An antibody approaching this site has to solve two chemical problems at once. A short helical stretch presents charged side chains, which need polar partners to replace the water they lose, right beside leucine, cysteine and tyrosine, which offer nonpolar surface. The target is a single-stranded DNA-binding protein from Neoptera, possibly just one domain of it, and the binder is an antibody Fv. All structures and binding effects here come from computation, not experiment.

Target sequence: MKVSFLFIGLNHVTLLGRVGGDPQKRGSEDHPVVLFTLATHTNHKYSSGEFIQKTDWHKICVFKPKLRDCVYNYLKKGQRILVNGRISYNEFKDAEERNILTTTIIADNIIFFQ

Starting antibody: VH: EVQLVESGGGLVQPGGSLRLSCAASEFNLKDFYMSWVRQAPGKGLEWVSVISEKGSTNYADSVKGRFTISRDNSKNTLYLQMNSLRAEDTGVYYCARGLSSLFEYWGQGTLVTVSS VL: DIQMTQSPSSLSASVGDRVTITCQASQDVSDDLNWYQQKPGKAPKLLIFDVSIMFTGVPSRFSASGSGTDFTFTISSLQPEDIATYYCHQDYKLPWTFGQGTRLEIK

Modelled complex:
């Protein structure tokens, strides 16, 4: 008897950073989500020798009911956290039919630092 | 600071009734799932009942038909009406605030003793 | 009903020891497995939910893992304030049920 498996890719993101603003509830009553931003800082050195510190603002979405409610009730602006999750892409068309790409991190786990 | 204070426990005879109260402070209990969880002397934890933020209720099979969970949002108070009490209902009754099914805050408990 | 069985029922260990407690479900509970701590004479306190997610304010020496029916809770370096009874809890299916508890003492 042959068993065949579909290969499922790996989609894993780890971010350590600071919360940009208090979490917000979004979505419908049947499909709730909690959103917040997470800032990470990196240094980049160009071949010219130029050195720039870059800040990236990541959009974090939390769907898992218990984690979602925990984040909404306890996460505060400025708090340092580690997020484990996966990256997700969505596209919309604006009024001018232009594609607007959004990138989100869907959280599976959060570690709260104090 | 969030507080949950249970009251109304005491000694009651089998077949009797008792009403437990849980006063909540520093949050609106209407915004959370609220549960009763009990613990018989020297024993483990047993979930008893839950009321959702929308008012939906559920009960453990051992208390179904005998216990009624309710709340009064104007008094920010959760209740457990316990009827037809049995010896096996003896224990400490905790009020718990839920992040859904997850018991994140607990009161200190109130003792219910069902004995002849 | 889903039965939750913890091992051991009691445990004695020294400060600094690694402590491991197991929890077995009578059927698959997916990732809906949580851990509570109850210190003597106190109400229970949430430590870990959804298998491995640490609640806020919980010390990093606590961790947990597992899936399906077999779950493990670990204290990496036991501290005196960790004297308690530890409970696993499934919230996959009503009625929600707890393990019988594991009583942890310090030698």

Numbering runs sequentially along each chain, rather than by an antibody scheme. At the start, target Lys66 forms salt bridges with light-chain Asp32, Asp50 and Asp91. Light-chain Phe49, Ile53 and Phe55 cover neighbouring surface, while heavy-chain CDR-H3 lies along the helix as far as target Tyr74. Each round modifies the reference, meaning the best design so far, and is judged against it.

## Round 1: light-chain Asp50

With glutamate in place of light-chain Asp50, in CDR-L2, the antibody is predicted to bind more weakly. Glutamate still rests against target Lys66, but the salt bridge is gone, as are the hydrogen bond from light-chain Asn34 to that lysine and the packing of heavy-chain Lys54 against target Glu29. The charge is unchanged, so the extra methylene probably misplaces the carboxylate. Asp50 stays.

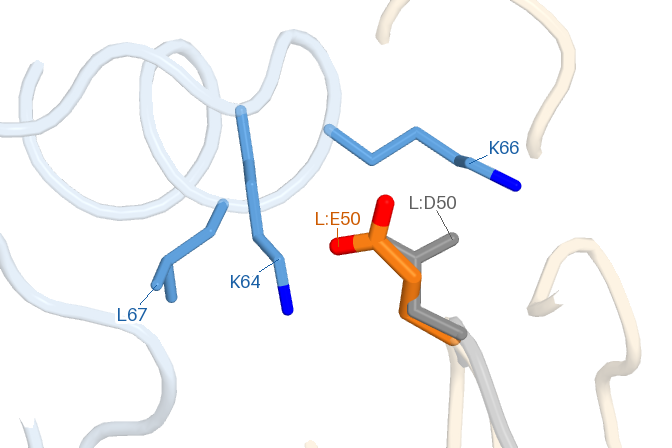
Light-chain Asp50 (gray, old side chain) and its glutamate replacement (orange, new side chain), with target Lys64, Lys66 and Leu67 (blue). Dashes in these pictures mark polar contacts in a single prediction; the text goes by what most predictions agree on, which may be fewer bonds.

## Round 2: heavy-chain Asn28

Threonine in place of heavy-chain Asn28, in CDR-H1, ranks about level with the reference. Neither side chain makes lasting contact with the target, so exchanging one small polar group for another plausibly has little to affect. The reference is unchanged.

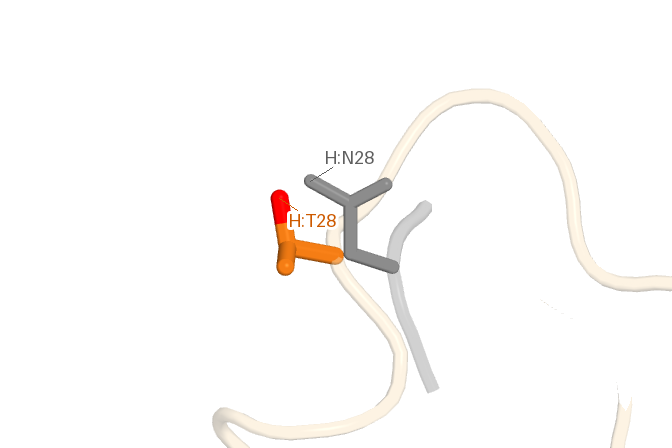
Threonine in place of heavy-chain Asn28, with no target residue close enough to draw.

## Round 3: heavy-chain Ser101

Threonine in place of heavy-chain Ser101, in CDR-H3, leaves predicted binding essentially unchanged. Both residues only graze target Lys66, and the added methyl group finds no new partner. The hydrogen bond between light-chain Asn34 and that lysine disappears at no evident cost. The starting design remains the reference.

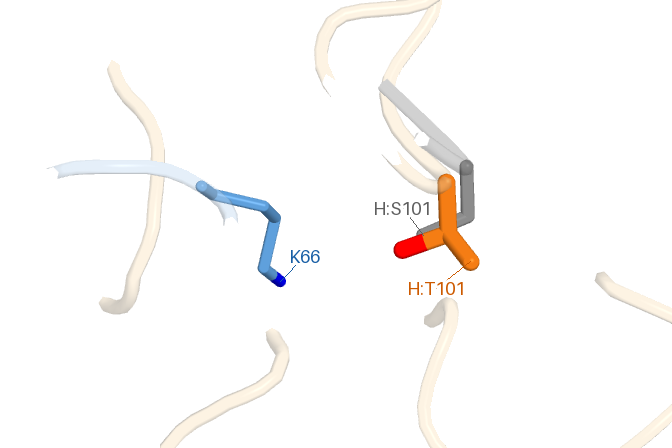
Threonine in place of heavy-chain Ser101, beside target Lys66.

## Round 4: light-chain Asp32

Methionine in place of light-chain Asp32, in CDR-L1, is predicted to impair binding severely. Aspartate forms a salt bridge with target Lys66, which an uncharged thioether cannot do. The variant has no reliably modelled binding position, so its contacts cannot be read, but losing that charge pair is a reasonable explanation. Asp32 is retained.

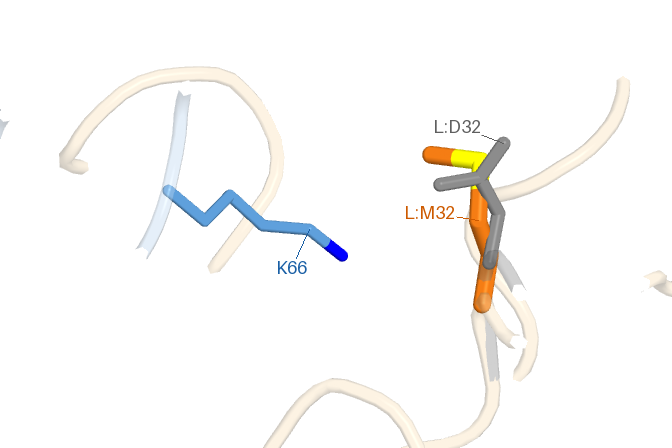
Methionine in place of light-chain Asp32, with target Lys66.

## Round 5: heavy-chain Ser100 and Ser101

Asparagine in place of heavy-chain Ser100, together with threonine in place of heavy-chain Ser101, is predicted to improve binding. Ser100 only brushes target Asp69, whereas the longer asparagine hydrogen-bonds to it and lies against target Pro65 and Lys66. An amide suits this spot because it can donate a hydrogen bond to a carboxylate. Thr101 remains marginal and made no difference alone, so asparagine is the likelier contributor, although it is not tested separately.

The gain comes despite lost contacts between heavy-chain Phe32 and target Asn73, heavy-chain Arg97 and target Tyr74, and light-chain Asn34 and target Lys66. Both replacements enter the reference.

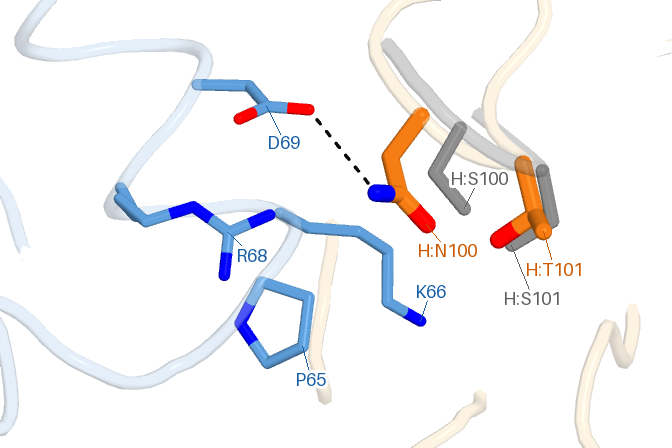
Asparagine and threonine in place of heavy-chain Ser100 and Ser101, with target Pro65, Lys66, Arg68 and Asp69.

## Round 6: heavy-chain Asn100 and light-chain Phe49

A design with aspartate in place of heavy-chain Asn100 and tyrosine in place of light-chain Phe49 ranks far lower. No dependable arrangement of the complex emerges. Aspartate would exchange a hydrogen-bond donor for a negative charge beside target Asp69, while tyrosine would add a hydroxyl to a framework ring that sits against target Lys66, Leu67 and Cys70. Either could be harmful, and this round cannot separate them. Neither is kept.

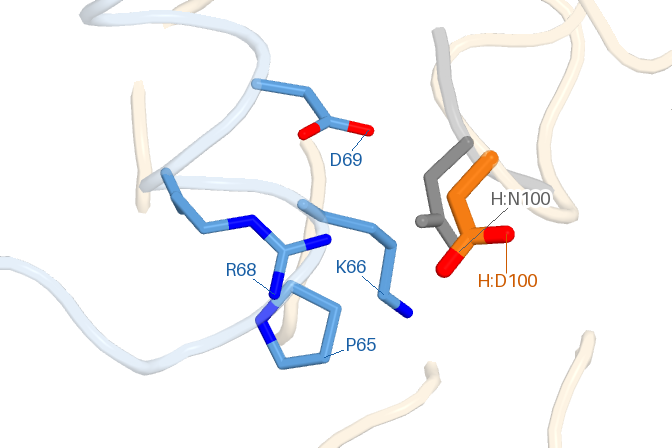
Aspartate in place of heavy-chain Asn100, with the variant laid onto the earlier design's pose near target Pro65, Lys66, Arg68 and Asp69.

## Round 7: heavy-chain Tyr105

With tryptophan in place of heavy-chain Tyr105, in CDR-H3, the antibody is predicted to bind about as well as before. The larger ring, like the smaller, only skims target Tyr74. Heavy-chain Phe32 and Leu99 gain contact with target Asn73, and heavy-chain Arg97 hydrogen-bonds to target Tyr74, but heavy-chain Asn100 loses its packing against target Lys66 and its hydrogen bond to target Asp69. These shifts may cancel. Tyr105 stays.

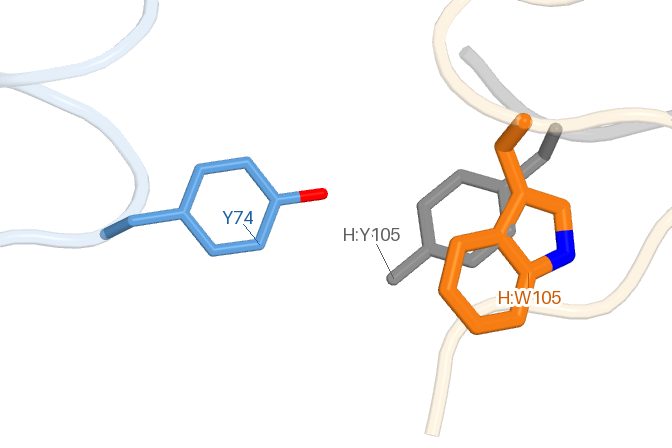
Tryptophan in place of heavy-chain Tyr105, near target Tyr74.

## Round 8: light-chain Ser52 and Asp91

Combining arginine in place of light-chain Ser52 with asparagine in place of light-chain Asp91 gives a design predicted to bind far worse. In CDR-L2, arginine makes only the same glancing contact with target Asn109 as serine. In CDR-L3, the neutral asparagine gives up both the salt bridge and the close packing with target Lys66. That loss is a plausible cause, but the added positive charge of arginine may also matter, and neither replacement is tested alone. Both are discarded.

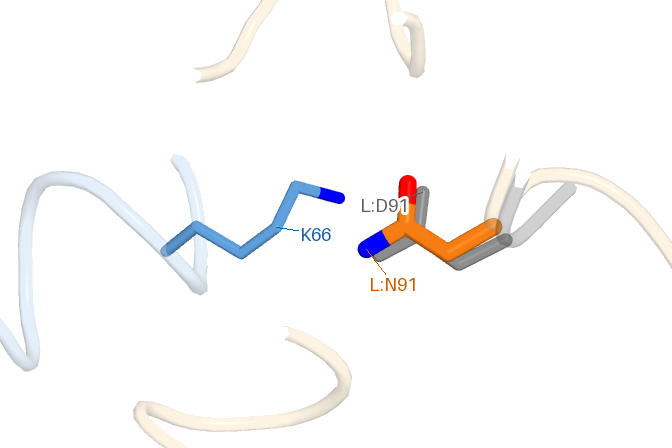
Asparagine in place of light-chain Asp91, with target Lys66.

## Round 9: light-chain Asp91

Glutamate in place of light-chain Asp91 ranks much lower. Yet it preserves both the salt bridge and the packing with target Lys66. Heavy-chain Asn100 loses contact with target Pro65, while heavy-chain Arg97 and Tyr105 gain contacts with target Tyr74. These changes do not explain so large a drop; the longer side chain may fit poorly around the lysine. Asp91 remains in the reference.

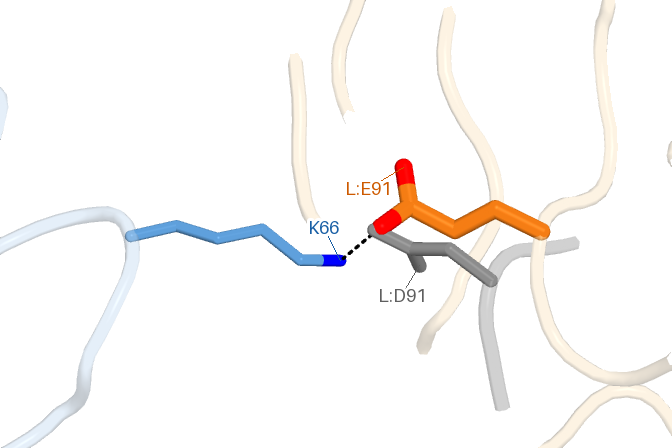
Glutamate in place of light-chain Asp91, with target Lys66.

## Round 10: heavy-chain Glu104

With aspartate in place of heavy-chain Glu104, in CDR-H3, the antibody is predicted to bind more tightly. Both acids hydrogen-bond to target Tyr74 and lie against it, a carboxylate being a good acceptor for a phenolic hydroxyl. The new contacts arise nearby: heavy-chain Phe32 meets target Asn73, and heavy-chain Leu99 meets both Asn73 and Tyr74. The shorter side chain may let the loops settle closer to the helix. This design becomes the reference.

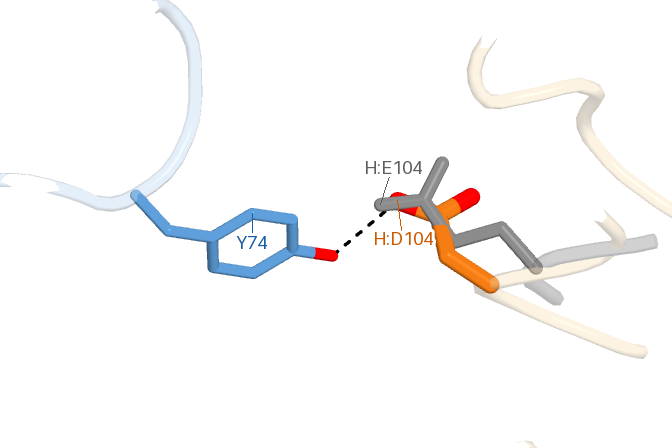
Aspartate in place of heavy-chain Glu104, with target Tyr74.

## Round 11: light-chain Phe49

Tyrosine in place of light-chain Phe49, now on its own, is predicted to bind much more weakly. The ring still meets target Lys66, Leu67 and Cys70, but light-chain Ile53 loses contact with target Leu67, and heavy-chain Asn100 no longer rests against target Asp69. The hydroxyl may crowd a snug site or be buried without a partner. Tyrosine could therefore account for the drop in round 6, leaving the effect of aspartate there unresolved. Phe49 is retained.

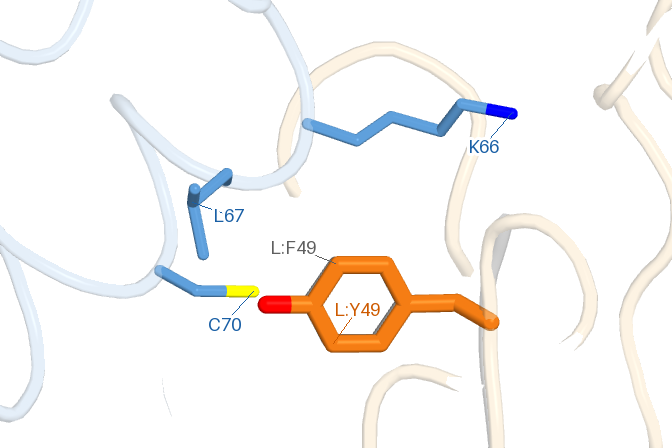
Tyrosine in place of light-chain Phe49, with target Lys66, Leu67 and Cys70.

## Round 12: light-chain Phe55

Valine in place of light-chain Phe55, in CDR-L2, is predicted to impair binding greatly. The phenyl ring covers target Cys70 and Tyr74, whereas valine makes no sustained target contact. The salt bridge from heavy-chain Lys54 to target Glu29 also goes, along with the packing of heavy-chain Asn100 against target Asp69. Valine is hydrophobic but apparently too short to reach this surface. The reference keeps Phe55.

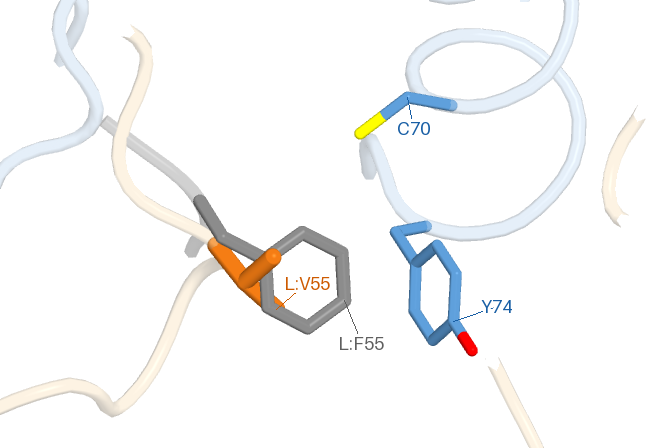
Valine in place of light-chain Phe55, with target Cys70 and Tyr74.

## Round 13: light-chain Ile53

A design carrying alanine in place of light-chain Ile53, in CDR-L2, ranks lower. Isoleucine spans target Leu67 in the helix and Asn109 in a strand; alanine only grazes the latter. Heavy-chain Asn100 also exchanges its packing and side-chain hydrogen bond with target Asp69 for a backbone hydrogen bond. Losing nonpolar cover over the leucine probably contributes to the decline. Ile53 stays.

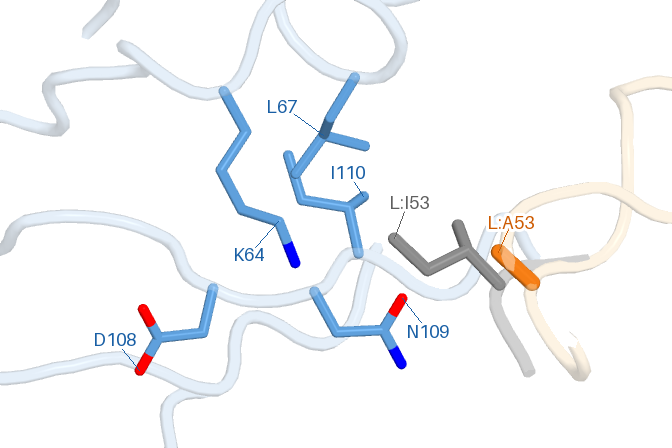
Alanine in place of light-chain Ile53, with target Lys64, Leu67, Asp108, Asn109 and Ile110.

## Round 14: heavy-chain Tyr33

Lysine in place of heavy-chain Tyr33, in CDR-H1, is predicted to bind better. Neither residue holds a contact with the target. The only addition is a backbone hydrogen bond between heavy-chain Asn100 and target Asp69. Lysine might influence the shape of CDR-H3 or the local electrostatics, but the contacts do not establish a mechanism. The replacement is carried forward.

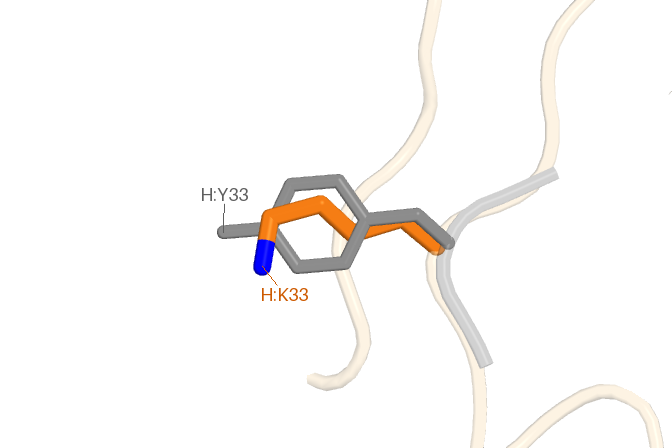
Lysine in place of heavy-chain Tyr33, with no target residue near enough to show.

## Round 15: light-chain Phe49

With isoleucine in place of light-chain Phe49, the antibody is predicted to bind worse. Isoleucine keeps contact with target Lys66 and Cys70 but misses Leu67. Light-chain Asn34 regains its hydrogen bond to target Lys66, while heavy-chain Asn100 loses its backbone bond to target Asp69. Taken with the tyrosine result, this suggests a site suited to a flat, unsubstituted ring. The reference is unchanged.

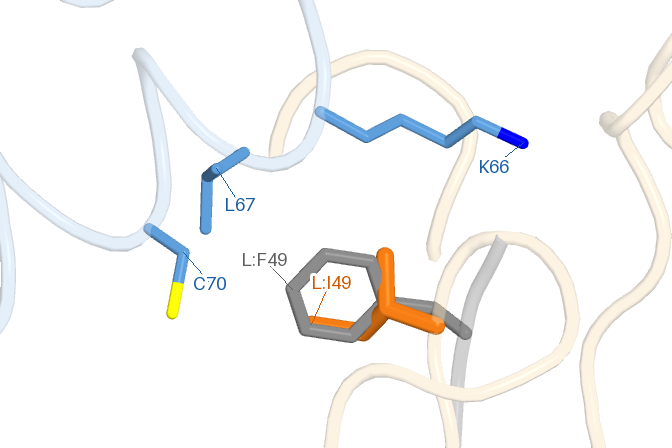
Isoleucine in place of light-chain Phe49, with target Lys66, Leu67 and Cys70.

## What the target asks of a binder

The best design is the one from round 14, which ranks far higher than the start and has a confidently predicted interface. It carries heavy-chain Lys33, Asn100, Thr101 and Asp104, with the original light chain.

Final antibody: VH: EVQLVESGGGLVQPGGSLRLSCAASEFNLKDFKMSWVRQAPGKGLEWVSVISEKGSTNYADSVKGRFTISRDNSKNTLYLQMNSLRAEDTGVYYCARGLNTLFDYWGQGTLVTVSS VL: DIQMTQSPSSLSASVGDRVTITCQASQDVSDDLNWYQQKPGKAPKLLIFDVSIMFTGVPSRFSASGSGTDFTFTISSLQPEDIATYYCHQDYKLPWTFGQGTRLEIK

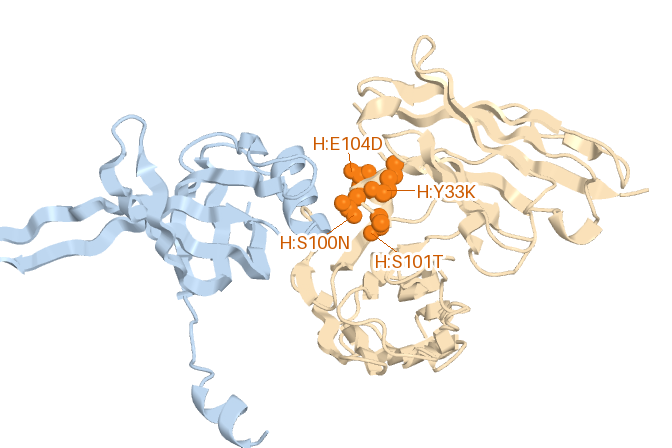
The whole final complex, with the target in pale blue, the antibody in pale orange and the side chains that differ from the start as orange spheres.

The predictions favor surrounding target Lys66 with short acidic side chains at light-chain positions 32, 50 and 91. Beside them, they favor substantial nonpolar cover: light-chain Phe49 over target Leu67 and Cys70, Ile53 between target Leu67 and Asn109, and Phe55 against target Cys70 and Tyr74.

On the heavy chain, they favor a neutral hydrogen-bond donor, asparagine, at position 100 facing target Asp69, and a short acceptor, aspartate, at 104 facing target Tyr74. Lysine at 33 helps, apparently indirectly. Heavy-chain Leu99 and Leu102 also line the helix, though neither is varied, while the replacements tried at heavy-chain 28, 101 and 105 make little difference alone.

The predictions argue against removing the acids around target Lys66, lengthening those at light-chain 50 or 91, shrinking the nonpolar side chains, or adding a hydroxyl to light-chain Phe49. At this site, the reach and shape of a side chain appear to matter as much as its chemical class.